Mutating a minibinder against the ribonuclease P protein

The target was the protein component of ribonuclease P, the enzyme that trims the 5′ end of transfer RNA precursors, from a Deltaproteobacteria bacterium.

Target sequence: MASHDGLKCRKTLGKRERIHLERDFRRIFREGKRVHTAFFTVVLCPNSLGFRRVAVVVPKKVGKAVKRNRIKRLIREFFRLNKCRLKPSTDYIFVGHRGAEGLGYRQLEEILGVLFER

The site spanned a helix bearing Glu22, Phe25, Arg26, Phe29 and Arg30, the neighbouring strands with Arg34, His36, Thr41, Val43, Val57 and Val95, and an edge formed by Pro59, Lys60 and Lys61. It thus combined a hydrophobic patch with a largely basic rim.

The starting binder had 68 residues: MKIDLSKYEVDEAKVDEKSPYIGFKDKKGEPAFFLFIDADGNILFKPLKDAEEFYDAKLNDNGEIELE

Modelled complex:
Amino acid sequence: MASHDGLKCRKTLGKRERIHLERDFRRIFREGKRVHTAFFTVVLCPNSLGFRRVAVVVPKKVGKAVKRNRIKRLIREFFRLNKCRLKPSTDYIFVGHRGAEGLGYRQLEEILGVLFER
Amino acid sequence: MKIDLSKYEVDEAKVDEKSPYIGFKDKKGEPAFFLFIDADGNILFKPLKDAEEFYDAKLNDNGEIELE
């Protein structure tokens, strides 16, 4: 049986799916649940938008800009590819820690898989 | 750079065993920045106006917040 409910998980990441506003960062960090992993603290906060949003914070002490941008890209790819397995209507902020610069995508997906709903 | 905390008041705080949040307001009552302590104990500083970046911070021996 094919699904006909109209549910579509697009593996894209548009501008509206990114967290931009200062008040949103403030709300999420203030009220969000923390999920601690080996190389990331993930802050999750419900929203009322009907879709997930993401931001990635990699502090300068983690590494040079090239390394930090790579980590951000890997996390955005994780989110883009797996967002339909994450809790719906939720904002996600990924905070990278020292050591994250050494991860490949598969390792990162394995670590962040704790976020998958179930 | 050093942040003179005497020019701000704590606006709000969330006590969390591993990752607390502390928000600060200016003397006009406007939110100015917040601090987030990550799981490794590092201080993340986020200005709430005109900046997209988060800064590393530390507490110096004088009790001041220093941005890195």

All structures were predicted, and every statement about binding rests on scoring those models, not on measurement. Each variant was built on and compared with the working design, the best one up to that point. Mutations always refer to the binder.

The first variant, Lys18→Leu, left predicted binding about the same and was not kept. Both side chains rested against the target's His36, suggesting that this loop contact did not need a charge.

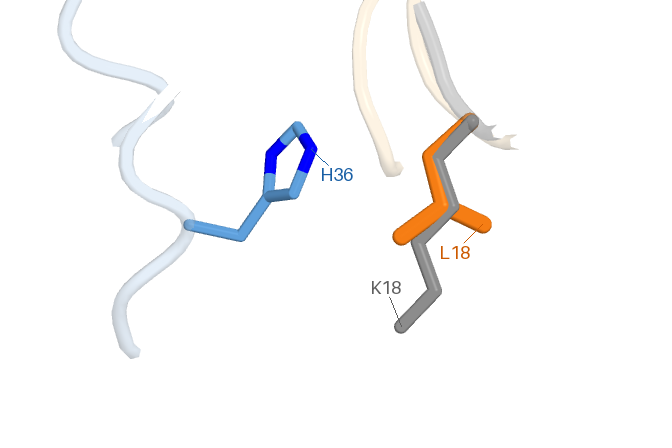
Lys18→Leu beside the target's His36, with the old side chain gray, the new one orange and target residues blue. Here and below, any dashes link polar atoms that lie close in one sampled model; the text counts only contacts that most of the models share.

Lys14→Met, Ala51→Leu and Glu68→Asp together were predicted to bind more weakly. Methionine removed a positive charge near the target's Arg34 and lay against Arg30, while the other two new residues only grazed the target. However, the binder's Asp11 and Lys46 lost their salt bridges to Arg26 and Glu22, which may have outweighed any relief from repulsion.

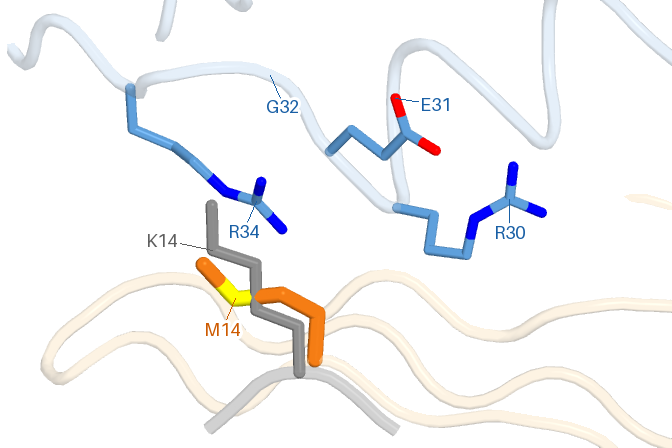
Lys14→Met with the target's Arg30, Glu31, Gly32 and Arg34.

With Lys18→Asn, Ser19→Gln and Phe36→Tyr, the modelled interaction got much weaker, and no reliable complex emerged. The binder's Ser19 had made a backbone hydrogen bond with the target's Arg34, and Phe36 had sat among Phe29, Arg34, Thr41 and Val43. A hydroxyl could be awkward in that largely nonpolar setting, but the three effects were inseparable.

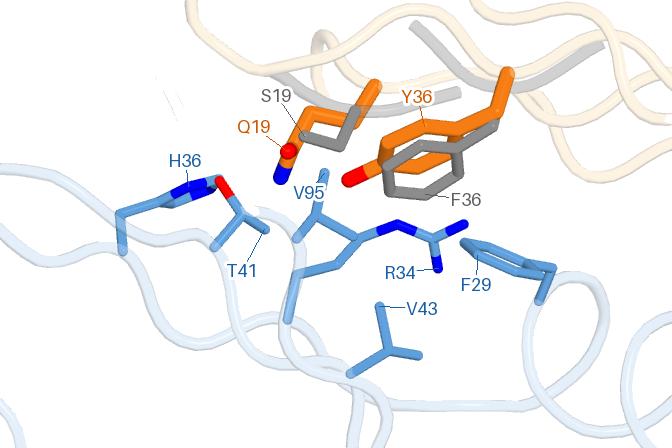
Phe36→Tyr and Ser19→Gln with the target's Phe29, Arg34, His36, Thr41 and Val43.

The variant combining Tyr21→His, Asp38→Tyr and Phe54→Ser was far inferior by the score, and its placement was uncertain. Asp38 had touched the target's His97, while the two original rings had covered Phe29 from different positions. Exchanging both for smaller, polar side chains plausibly stripped away much of the hydrophobic contact.

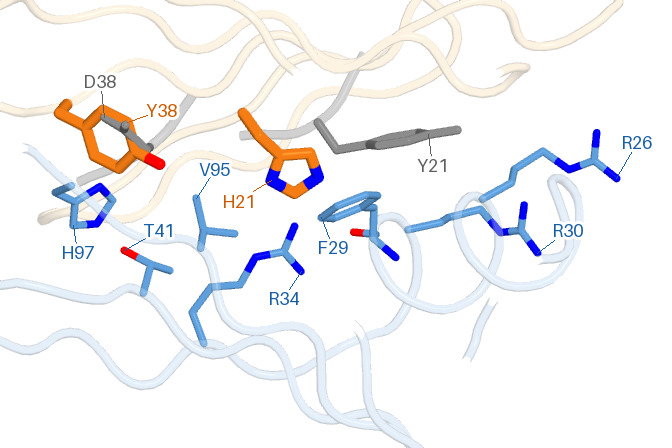
Tyr21→His and Asp38→Tyr with the target's Arg26, Phe29, Arg30, Val95 and His97.

For Phe36→Leu alone, the predicted effect was strongly negative, with no dependable binding pose. Leucine is also hydrophobic, so this strand position probably needed the reach and flat face of phenylalanine to fill the space by the target's Phe29 and Val43.

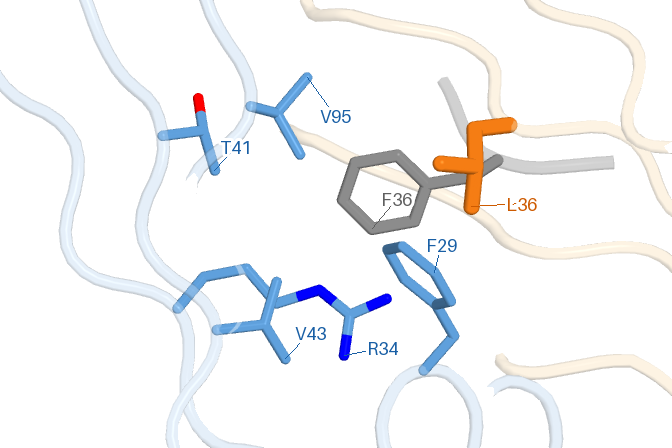
Phe36→Leu with the target's Phe29, Arg34, Thr41, Val43 and Val95.

Glu12→Ala with Phe34→Leu was expected to be a much weaker binder and could not be placed with confidence. Glu12 had formed salt bridges with the target's Arg26 and Arg30, and Phe34 had lain across Phe25, Arg26 and Phe29. Either loss could have loosened the hold on the helix.

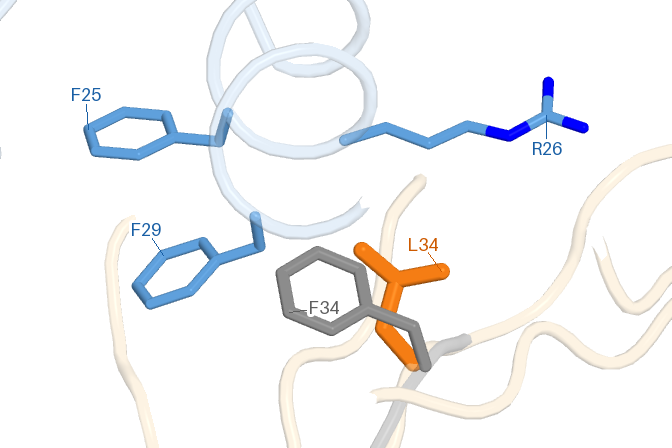
Phe34→Leu, overlaid on the earlier pose, with the target's Phe25, Arg26 and Phe29.

Leu48→Ser was predicted to bind far more weakly, again without a settled pose. This loop leucine had leaned on the target's Arg26, whose long side chain offers nonpolar surface as well as charge. A small polar residue may have covered it poorly or altered the loop.

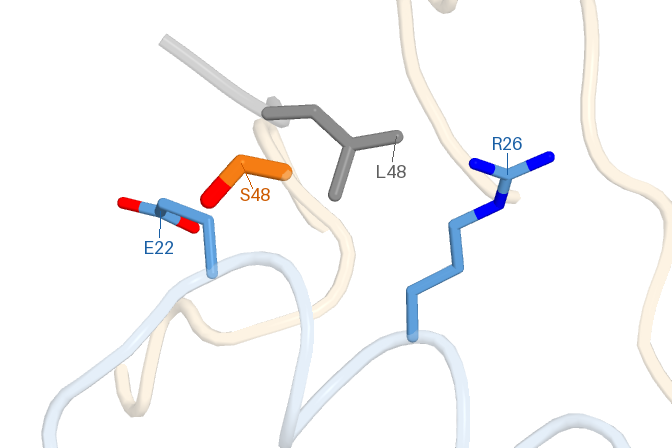
Leu48→Ser, overlaid on the earlier pose, with the target's Glu22 and Arg26.

After Phe54→Tyr, the modelled interaction became much weaker and the docking unreliable. The phenylalanine had nestled against the target's Phe25, Phe29 and Val57. The only addition was a hydroxyl, which presumably found neither room nor a hydrogen-bond partner there.

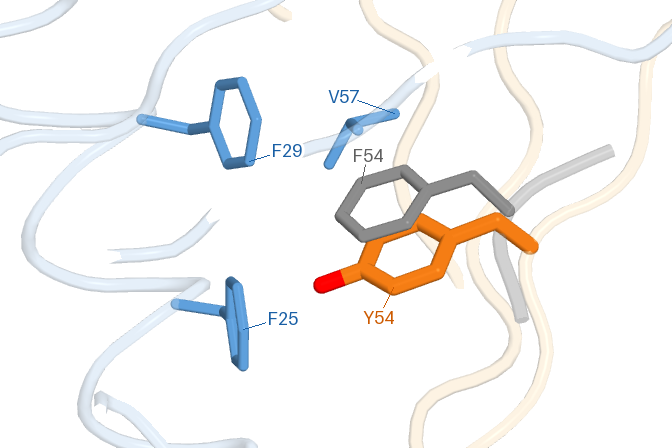
Phe54→Tyr with the target's Phe25, Phe29 and Val57.

Lys46→His with Ala51→Gly was superior by the score and became the working design. Histidine traded a salt bridge with the target's Glu22 for packing against it. Where alanine had only brushed Glu22, glycine made a backbone hydrogen bond, and the binder's Glu52 now reached Phe25. Losing the methyl group may have let the loop approach more closely, though neither mutation was tested alone.

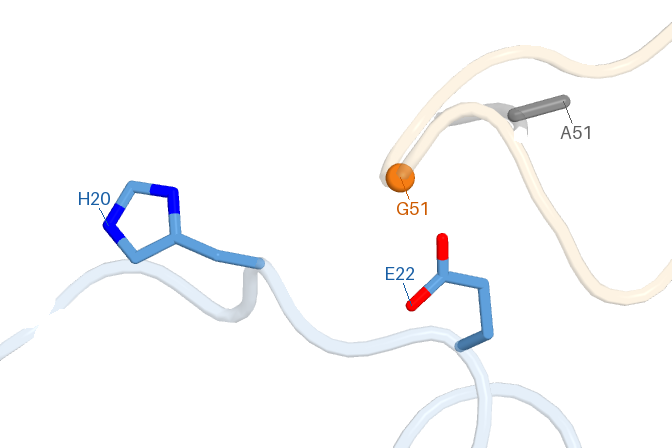
Ala51→Gly with the target's His20 and Glu22, the old binder overlaid on the new pose.

The predicted effect of Asp56→Gly was negative. Aspartate had lain along the target's Pro59, Lys60 and Lys61, hydrogen bonding to the backbone of both lysines, whereas glycine made no lasting contact. New interactions elsewhere, including a salt bridge from the binder's Asp16 to Arg34, evidently did not compensate.

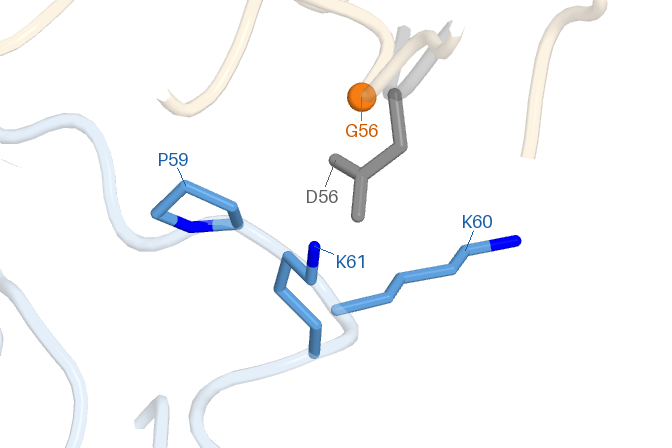
Asp56→Gly with the target's Pro59, Lys60 and Lys61.

Lys14→Arg was predicted to bind more tightly and was carried forward. Lysine had rested on the target's Arg30 and Arg34, whereas arginine hydrogen bonded to the backbone of Arg30, Glu31 and Gly32. Its guanidinium group has several donors, well suited to the carbonyls exposed at the end of a helix. These bonds probably explained the gain, since the like charge near Arg34 remained.

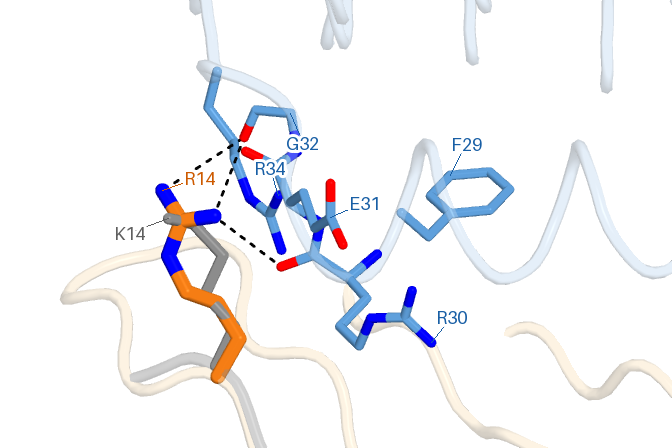
Lys14→Arg with the target's Phe29, Arg30, Glu31, Gly32 and Arg34.

The pair Ser19→Gln and Gly51→Val was expected to be a far weaker binder. Glutamine added hydrogen bonds to the target's His36 and Thr41, but valine lost the backbone bond to Glu22, and the binder's Asp11 and Tyr21 lost polar contacts with Arg26. Extra bonds in one place did not ensure a better interface overall.

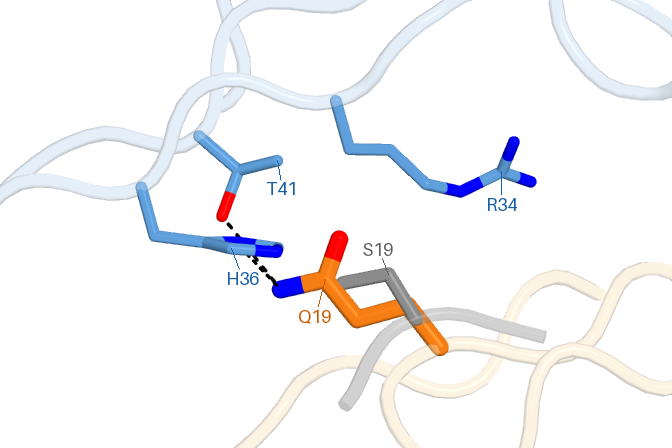
Ser19→Gln with the target's Arg34, His36 and Thr41.

Phe36→Glu with Asp56→Glu was greatly inferior by the score and gave no trustworthy complex. The first put a charge against the target's Phe29 and Val43, while the second lengthened the side chain that bonded to the Lys60 and Lys61 backbone. Given the earlier leucine result, losing Phe36 could have been enough.

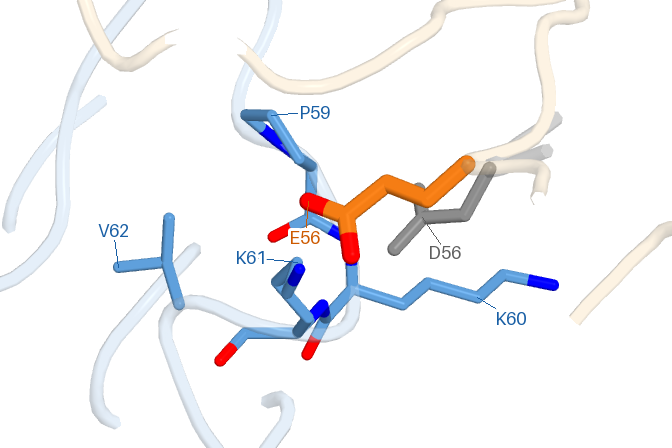
Asp56→Glu, overlaid on the earlier pose, with the target's Pro59, Lys60, Lys61 and Val62.

When Asp16→Asn and Ala39→Met were combined, the modelled interaction got weaker. Neutral asparagine gave up the salt bridge to the target's Arg34. Methionine still touched His36 but lacked alanine's backbone hydrogen bond with Thr41, and nearby contacts with Val95 and His97 disappeared, perhaps because its bulk shifted the loop.

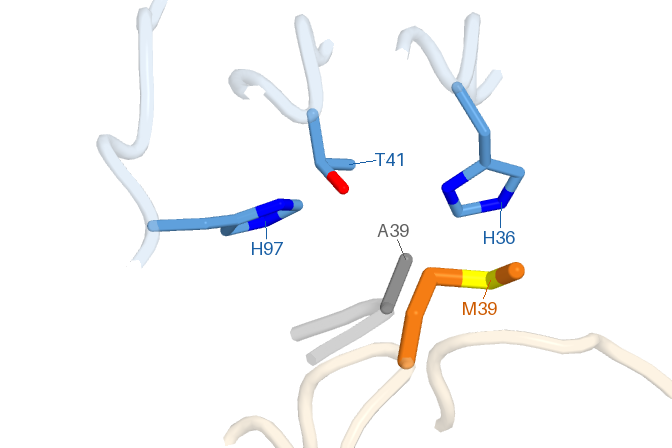
Ala39→Met with the target's His36, Thr41 and His97.

Lys49→Tyr with Gly51→Asn was predicted to bind much more weakly. Lysine had scarcely met the target's Glu22, and tyrosine found no stable partner. Asparagine lost glycine's backbone bond to Glu22, and several contacts with Arg26 vanished. As with valine, a side chain at position 51 may have disturbed the fit along the helix.

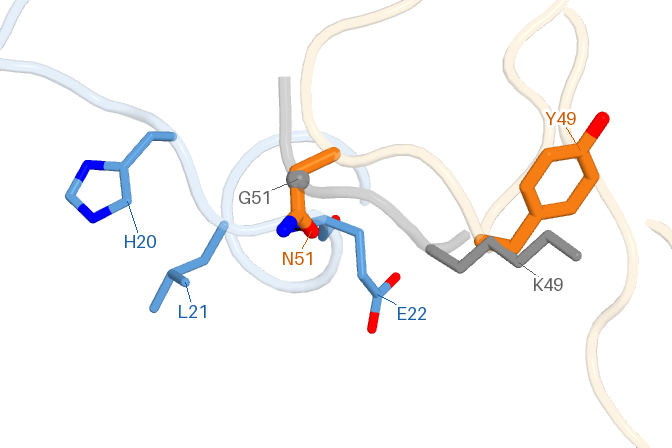
Gly51→Asn and Lys49→Tyr with the target's His20, Leu21 and Glu22.

For Asp11→Gln, Ser19→Glu and Lys49→Asn, the predicted effect was negative. Glutamate gained a hydrogen bond to the target's Thr41, and Asn49 stayed marginal. Gln11, however, could not replace the salt bridge to Arg26, and the binder's Tyr21 and Pro31 also lost interactions with that arginine, a possible reason for the decline.

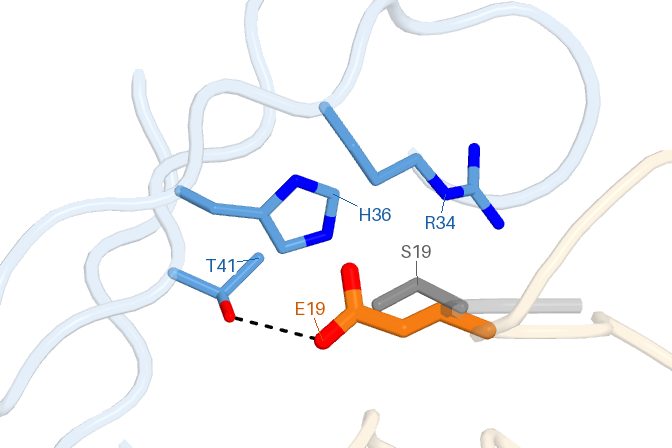
Ser19→Glu with the target's Arg34, His36 and Thr41.

Asp38→Thr, Ile65→Leu and Leu67→Ile gave a variant expected to be a stronger binder, and it became the working design. Threonine only skimmed the target's Val95, where aspartate had packed, and positions 65 and 67 stayed clear of the target. The binder's Asp40 gained a hydrogen bond to the Arg98 backbone, but Ala39 lost its contacts, so the interface offered no clear explanation.

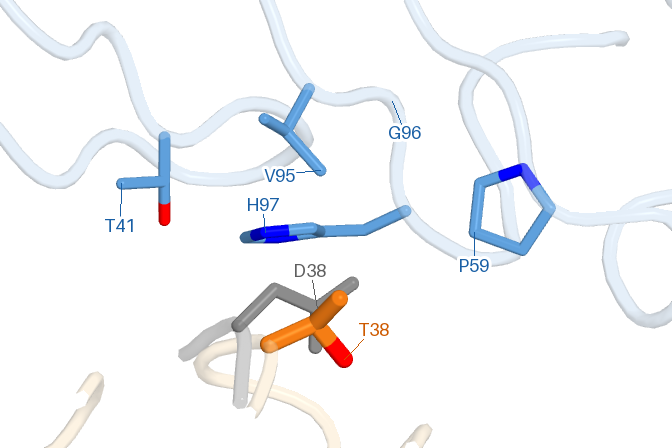
Asp38→Thr with the target's Thr41, Pro59, Val95, Gly96 and His97.

Phe34→Tyr with Leu48→Pro was about level by the score and was not adopted. Tyrosine preserved the ring's contacts with the target's Phe25, Arg26 and Phe29. Proline let go of Arg26, but the binder's Asp50 gained contacts with Leu21 and Glu22. Unlike serine, proline may have reshaped the loop in a way that offset the loss.

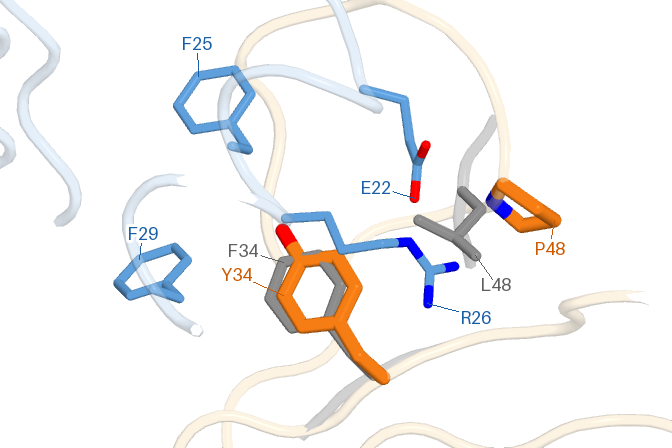
Phe34→Tyr and Leu48→Pro with the target's Glu22, Phe25, Arg26 and Phe29.

With Ser19→Thr and Phe54→Pro, the modelled interaction was essentially unchanged, so the working design stayed. Threonine kept the backbone bond with the target's Arg34 and added another hydrogen bond to it. Proline still met Phe25, Phe29 and Val57, suggesting that a compact nonpolar residue could serve here, at least alongside Thr19.

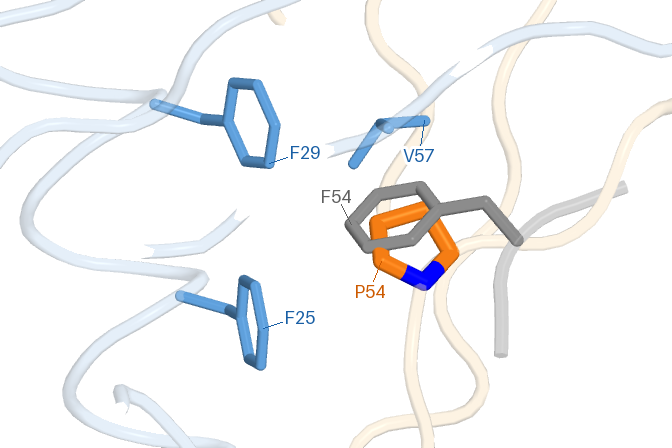
Phe54→Pro with the target's Phe25, Phe29 and Val57.

The best design overall carried Lys14→Arg, Asp38→Thr, Lys46→His, Ala51→Gly, Ile65→Leu and Leu67→Ile. It was predicted to bind far more tightly than the start, with a confidently modelled interface.

Final sequence: MKIDLSKYEVDEARVDEKSPYIGFKDKKGEPAFFLFITADGNILFHPLKDGEEFYDAKLNDNGELEIE

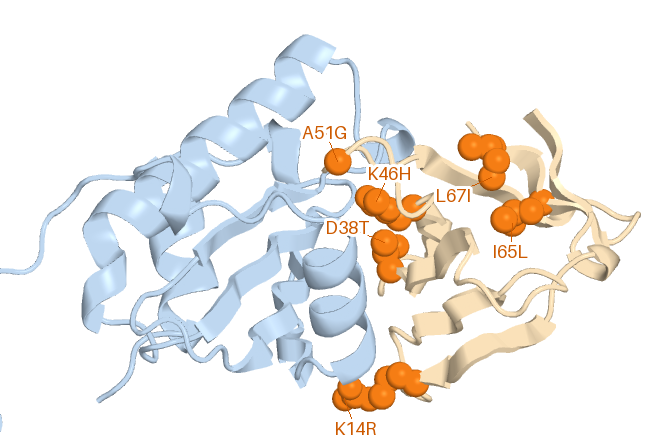
The final complex, with the target pale blue, the binder pale orange and side chains that differ from the start as orange spheres.

For this target, the predictions favored a hydrophobic core over Phe25, Phe29, Val43 and Val57, supplied by the binder's Tyr21, Phe34, Phe36, Leu44 and Phe54. Position 36 did best with phenylalanine, and even leucine fell short. In paired mutations, position 34 accepted tyrosine and position 54 proline, but tyrosine at 54 was strongly disfavored.

Around that core, the models favored acidic residues at binder positions 11 and 12 facing the target's Arg26 and Arg30, arginine at 14 for the backbone at the helix end, and aspartate at 56 for the backbone of Lys60 and Lys61. Near Glu22 they preferred His46 together with Gly51, and at 19 a small serine or threonine. The changes to avoid were serine in place of Leu48, bulk at position 51, and polar groups in the tightly packed parts of the core.